The target is a helix-turn-helix transcriptional regulator from Desulfovibrionaceae.

Target sequence: MDTKTERLVKQNRPHSCKPSLEASAFADPHLILLNEKQAAAFLGLTDRTLQQRRYYSQPPAYIKLPGSNAVRYRLSELIAFVEAGEVPLE

Starting nanobody, numbered sequentially along the chain: QVQLQESGGGLVQPGSSLRLSCAASGFTSIFAIMAWVRQAPGKGPEWVSSILLRGGITWYATSVKGRFSISRDNPSKTLYLQMNSLRPEDSAVYYCARWDLSYRRKQPAYRGQGTQVTVSS

Predicted starting complex, target first:
Amino acid sequence: MDTKTERLVKQNRPHSCKPSLEASAFADPHLILLNEKQAAAFLGLTDRTLQQRRYYSQPPAYIKLPGSNAVRYRLSELIAFVEAGEVPLE
Amino acid sequence: QVQLQESGGGLVQPGSSLRLSCAASGFTSIFAIMAWVRQAPGKGPEWVSSILLRGGITWYATSVKGRFSISRDNPSKTLYLQMNSLRPEDSAVYYCARWDLSYRRKQPAYRGQGTQVTVSS
Repeated sequence: MDTKTERLVKQNRPHSCKPSLEASAFADPHLILLNEKQAAAFLGLTDRTLQQRRYYSQPPAYIKLPGSNAVRYRLSELIAFVEAGEVPLE
Repeated sequence: QVQLQESGGGLVQPGSSLRLSCAASGFTSIFAIMAWVRQAPGKGPEWVSSILLRGGITWYATSVKGRFSISRDNPSKTLYLQMNSLRPEDSAVYYCARWDLSYRRKQPAYRGQGTQVTVSS
């Protein structure tokens, strides 16, 4: 059951950040949320590719905000997605 | 060894522009957030702007939005802050900061020594 982590999302403010350097939310990828366009840009994919992956229940994992159709991606999940796709060079 | 070195500060008149640079070296992680933070005498540090190095996503403090622009030149690994329409309240030491990101590791934070910006008639 992943719905409980959605409450932590509302405590995160990835846009219009607080004006203090000690605000660690800028550095914690578990707390940074990107919208679909931002996530696609981070991954080098299109919005349509992410939409299709969601339709087929494929990674990266996403969050649907309560009471909304809005989709968000944790930066940590996007980093994990990229790291899982690394091909070792040897 | 990792280093961040800021440059480009100076004394300018209100309404002027400046571009700050931050040279970064020794970093190996490609997942990072870089930021500009400023500190005026007698005040605490104030976050100015951040950029997520992958994807080019940017954030700005409300006090600078529309006037300042953060960017990074990927080949030279240099972070920039273009500051337009400067005001006396923008006077501060500006620091470049970097947070390396990893899913599984602690995320170290780094700062440079700062560059002084003074906006005065």

Every structure and binding outcome here comes from computation rather than experiment.

## Step 1: A97V/P108G

Q: What do valine and glycine do in the binder's CDR3?

A: The pair is superior to the start by the score and becomes the reference, the design to beat. Neither new residue holds a target contact, but the pose shifts and binder Ser102 and Tyr103 gain hydrogen bonds to target Glu83. The loop may settle differently, though neither replacement can be credited alone.

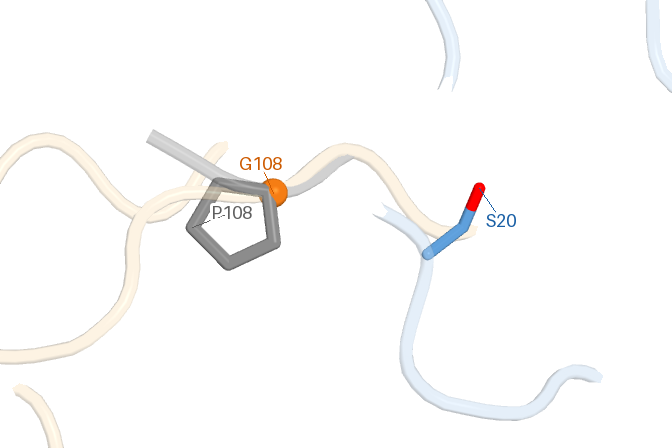
P108G near target Ser20, with the old side chain gray, the new one orange and target residues blue. In every panel, a dashed line is a polar contact in that particular model; only those that persist from model to model count as bonds in the text.

## Step 2: W99R/A109D

Q: How do two charged residues fare in CDR3?

A: By the score they are level with the reference, which stays. Binder Arg99 rests against target Phe26 as tryptophan did, perhaps using its long hydrocarbon stem. Position 109 loses only a glancing contact with target Gln11.

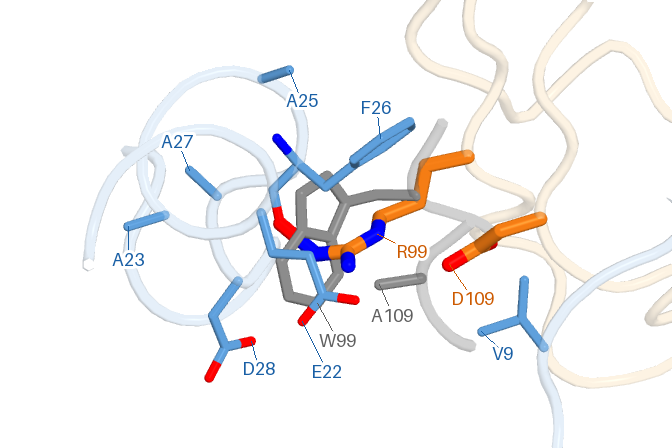
W99R/A109D, with target Val9, Phe26 and Ala27.

## Step 3: Y103I/R104N

Q: What about smaller side chains in mid-CDR3?

A: The score is comparable, so the reference stands. Binder Ile103 covers target Ser76, Ile79 and Ala80 as tyrosine did, and both new residues still hydrogen-bond to target Glu83 through their backbones. Such bonds need no particular side chain, which may explain the tolerance.

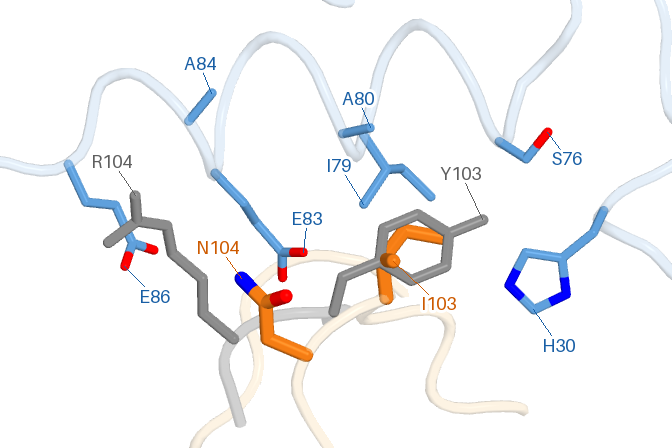
Y103I/R104N beside target Ser76, Ile79, Ala80 and Glu83.

## Step 4: W59Y/G108K

Q: What follows from a smaller ring in CDR2 and a lysine in CDR3?

A: This variant is inferior by the score and has no reliable pose. In the reference, binder Trp59 lies against target Thr3 and Ile32, while Gly108 has no lasting contact. Tyrosine may cover less surface, or lysine may restrict the loop.

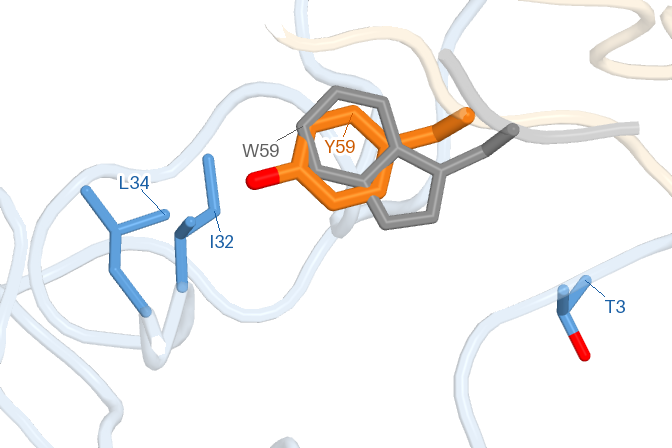
W59Y, with target Thr3, Ile32 and Leu34.

## Step 5: S102T

Q: Does one extra methyl group in CDR3 matter?

A: Yes, threonine is inferior by the score. Binder Ser102 hydrogen-bonds to target Glu83, which Thr102 only grazes. Binder Phe31 also loses target Ile79 and Glu83, while the nanobody's N-terminus picks up contacts. The branch probably keeps the hydroxyl from lining up.

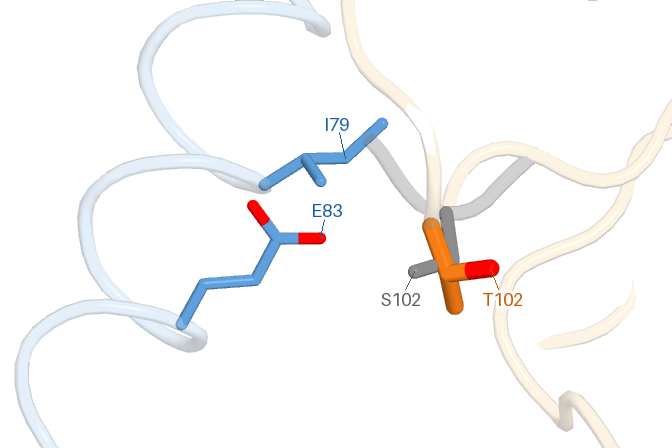
S102T beside target Ile79 and Glu83.

## Step 6: G55Y/G108Y

Q: What if glycines in CDR2 and CDR3 become tyrosines?

A: The result is far inferior by the score, with no dependable pose. Binder Gly55 had skimmed target Ala41 and Phe42, so a ring may not fit there, though either loop could need glycine's flexibility.

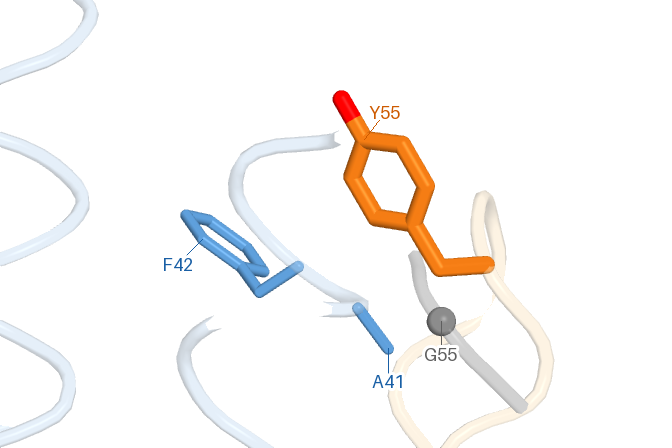
G55Y next to target Ala41 and Phe42.

## Step 7: A109H/Y110W

Q: How does the end of CDR3 take larger side chains?

A: It roughly ties by the score, and the reference is kept. Faint contacts with target Gln11 and Pro19 disappear, and binder Trp99 gains target Ala27. Neither new ring settles on the target, so the bulk seems to go unused.

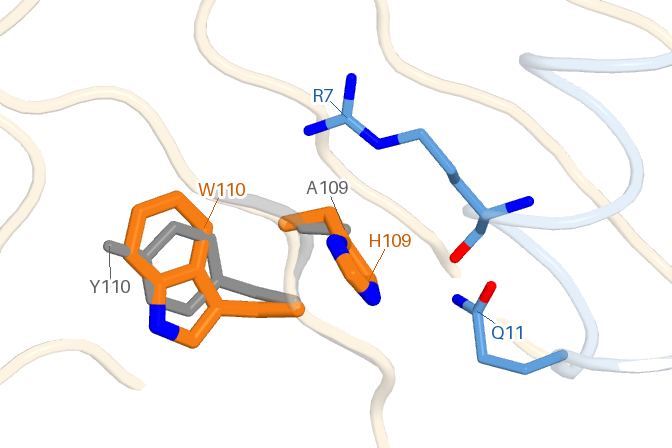
A109H/Y110W, with target Arg7 and Gln11.

## Step 8: R105K/Y110M

Q: Can lysine and methionine stand in for arginine and tyrosine in CDR3?

A: The score rates the pair inferior. Binder Arg105 forms a salt bridge with target Glu86 that Lys105 does not keep, and Met110 drops a light touch on target Pro19. Arginine's reach may matter beyond its charge, although this step does not isolate it.

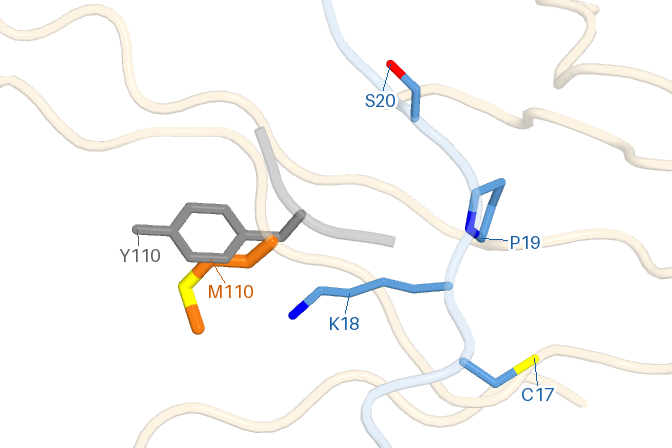
Y110M near target Lys18, Pro19 and Ser20.

## Step 9: F31W/R54W

Q: What does tryptophan do in both CDR1 and CDR2?

A: The design is inferior by the score and cannot be placed with confidence. Binder Phe31 had nestled among target Phe42, Ile79, Val82 and Glu83, while binder Arg54 hydrogen-bonded to the backbone of target Phe42. Two bulky rings may crowd this shared patch.

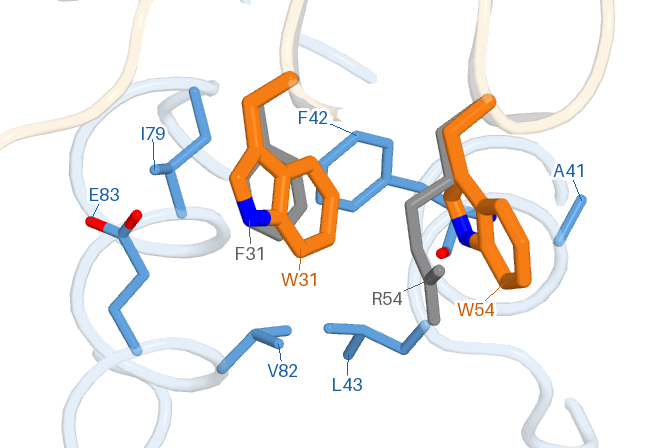
F31W/R54W overlaid on the reference pose, with target Phe42, Ile79 and Val82.

## Step 10: V97A/L101F

Q: What happens when CDR3 regains Ala97 and trades a leucine for phenylalanine?

A: Superior by the score, this becomes the reference. Binder Leu101 touched target Pro29 and Ile79, and Phe101 adds target Ala27 and Leu75. The ring plausibly fills this hydrophobic patch better, though position 97, which makes no stable contact, could contribute indirectly.

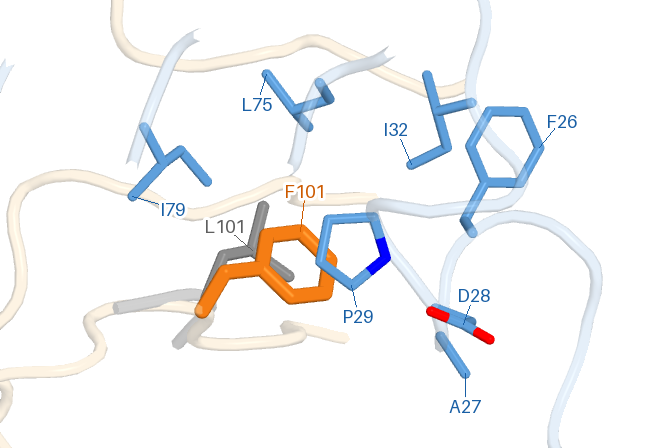
L101F among target Ala27, Pro29, Leu75 and Ile79.

## Step 11: W99S/Y103M

Q: What comes of replacing two CDR3 aromatics?

A: The outcome is inferior by the score. Binder Met103 preserves tyrosine's contacts, but Ser99 gives up tryptophan's packing against target Phe26 and Ala27. Since arginine was tolerated at 99 in step 2, serine may simply be too short.

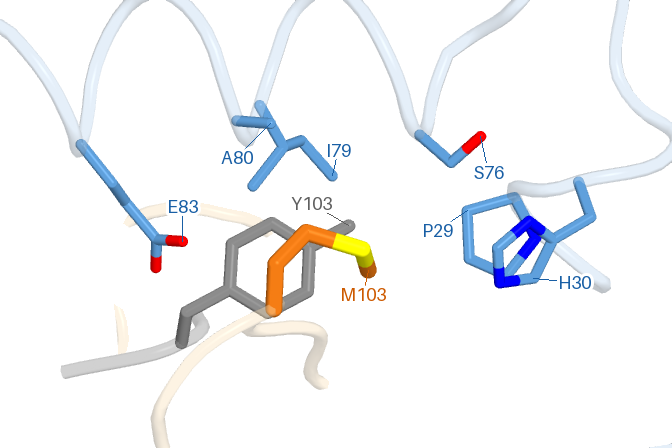
Y103M beside target Ser76, Ile79, Ala80 and Glu83.

## Step 12: R54H/A109D

Q: How does histidine in CDR2 combine with aspartate in CDR3?

A: By the score the combination is far inferior, and no trustworthy pose emerges. Histidine may be unable to reach the backbone of target Phe42 as binder Arg54 does. That is the likelier cause, since binder Ala109 has no firm contact and A109D was tolerated in step 2.

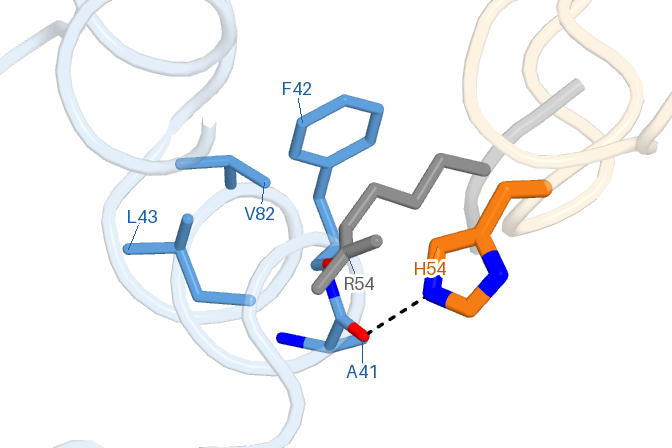
R54H, with target Ala41, Phe42 and Val82.

## Step 13: W59I/Y110I

Q: Can isoleucine serve in place of aromatics in CDR2 and CDR3?

A: It proves far inferior by the score, leaving the pose uncertain. Binder Trp59 spans target Phe26, Ile32 and Leu34 in the reference, whereas binder Tyr110 has no steady partner. Losing the broad tryptophan ring is therefore the more plausible explanation.

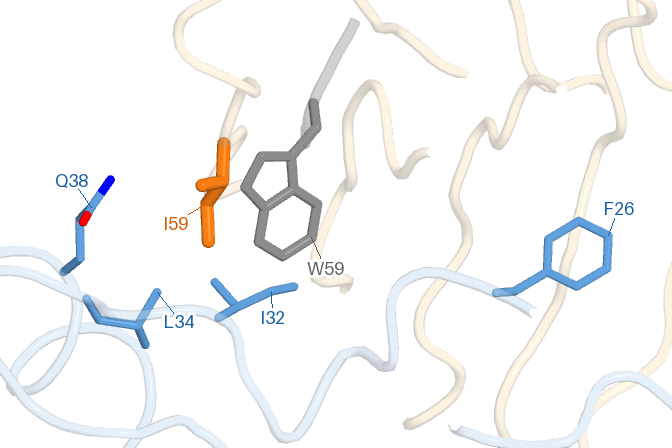
W59I near target Phe26, Ile32 and Leu34.

## Step 14: G55Y

Q: What does this CDR2 tyrosine do on its own?

A: Alone, it is far inferior by the score and yields no convincing pose. Binder Gly55 just brushes Ala41 and Phe42 on a target helix. There may be no room for a ring, or the turn may require backbone angles that favor glycine.

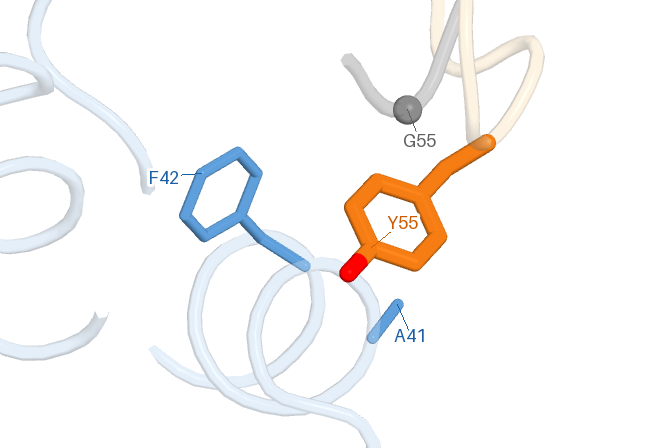
G55Y beside target Ala41 and Phe42.

## Step 15: F31I/A109T

Q: How do branched side chains fare in CDR1 and CDR3?

A: They are superior by the score and join the reference. Binder Ile31 keeps target Phe42 and Ile79 but lets go of Val82 and Glu83, and binder Thr109 makes no stable contact here. Meanwhile, framework Trp47 gains target Leu21 and Ala23, so the benefit may come from the shifted pose.

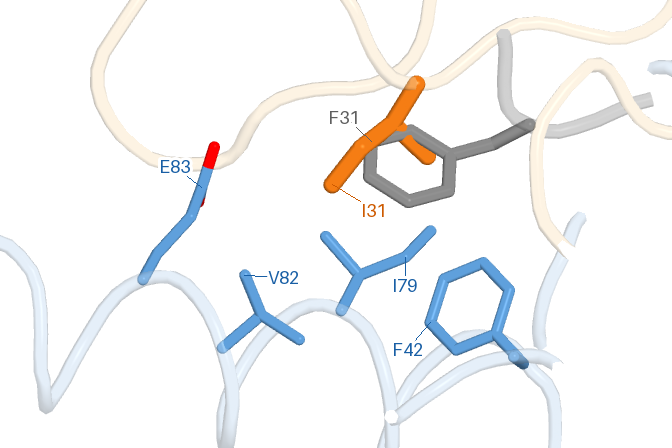
F31I among target Phe42, Ile79, Val82 and Glu83.

## Step 16: S102M/Y103R

Q: What about long, flexible side chains in mid-CDR3?

A: These come out inferior by the score. Binder Met102 lacks the hydroxyl that bonded to target Glu83. Binder Arg103 retains its backbone hydrogen bond but no longer covers target Ile79 and Ala80, a nonpolar surface that probably suits a charge poorly. Either loss could be responsible.

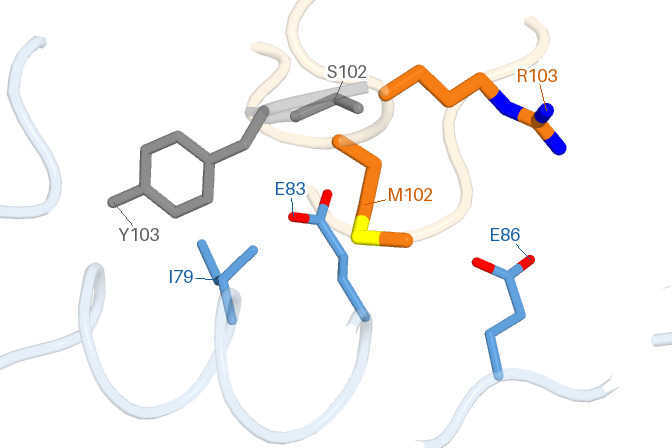
S102M/Y103R, with target Ile79, Glu83 and Glu86.

## Step 17: S50K

Q: What does lysine do at the start of CDR2?

A: It gives a design superior by the score, which becomes the reference. Binder Ser50 already lay against target Phe26, and Lys50 adds a hydrogen bond to that residue's backbone, presumably through its longer reach. As the pose adjusts, binder Trp99 also bonds to the backbone of target Leu21, though some packing is lost elsewhere.

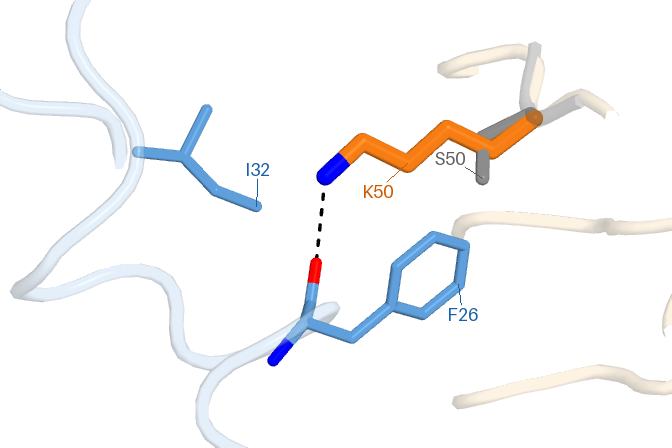
S50K near target Phe26 and Ile32.

## Step 18: L52N/W99E

Q: What if hydrophobic residues in CDR2 and CDR3 turn polar?

A: The variant is far inferior by the score and lacks a credible pose. Binder Leu52 had met target Phe42 and Leu75, while binder Trp99 covered target Leu21, Phe26 and Ala27. Burying an amide or a carboxylate against such oily surfaces is likely to be costly.

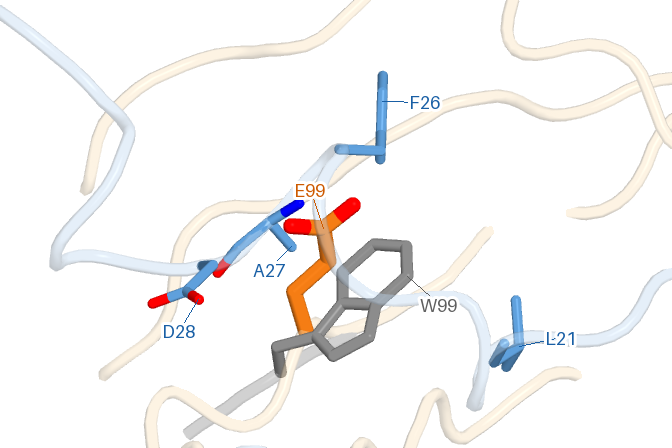
W99E overlaid on the reference pose, with target Leu21, Phe26 and Ala27.

## Step 19: L52K/W59I

Q: How does CDR2 respond to lysine and isoleucine together?

A: The score marks them far inferior, and the pose is unresolved. Binder Lys52 would bring a charge toward target Phe42 and Leu75, while binder Ile59 would offer target Ile32 and Leu34 less surface than tryptophan. Both may contribute.

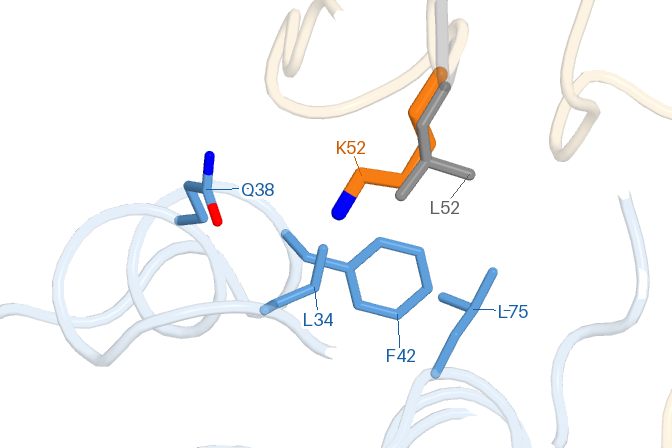
L52K overlaid on the reference pose, with target Leu34, Phe42 and Leu75.

## What this target wants

The best design is the reference from step 17, carrying F31I/S50K/L101F/P108G/A109T. By the score it is far superior to the start, and its interface is predicted with confidence.

Final sequence: QVQLQESGGGLVQPGSSLRLSCAASGFTSIIAIMAWVRQAPGKGPEWVSKILLRGGITWYATSVKGRFSISRDNPSKTLYLQMNSLRPEDSAVYYCARWDFSYRRKQGTYRGQGTQVTVSS

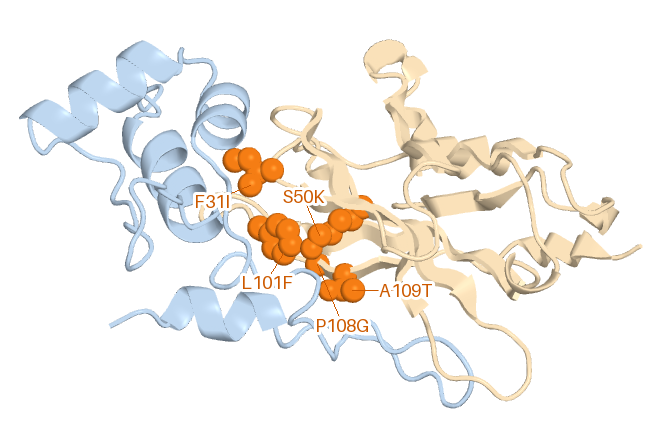
The final complex, with the target pale blue, the binder pale orange and side chains that differ from the start as orange spheres.

The predictions favor hydrophobic cover across the site: binder Trp99 on target Leu21, Phe26 and Ala27, binder Phe101 on target Pro29 and Ile79, binder Leu52 on target Phe42 and Leu75, and binder Trp59 on target Ile32 and Leu34. Against target Ile79, they favor a moderately sized isoleucine at binder position 31 and accept tyrosine or isoleucine at 103.

They also favor well-placed polar groups. Binder Lys50 and Arg54 reach the target backbone at Phe26 and Phe42, respectively. The binder's small Ser102 and the backbone at 103 and 104 engage target Glu83, while binder Arg104 and Arg105 form salt bridges with target Glu86.

For predicted binding, avoid a bulky ring at binder position 55 and threonine at 102. Paired replacements also argue, less directly, against polar residues at 52, smaller ones at 59, serine or glutamate at 99, and giving up arginine at 54 or 105.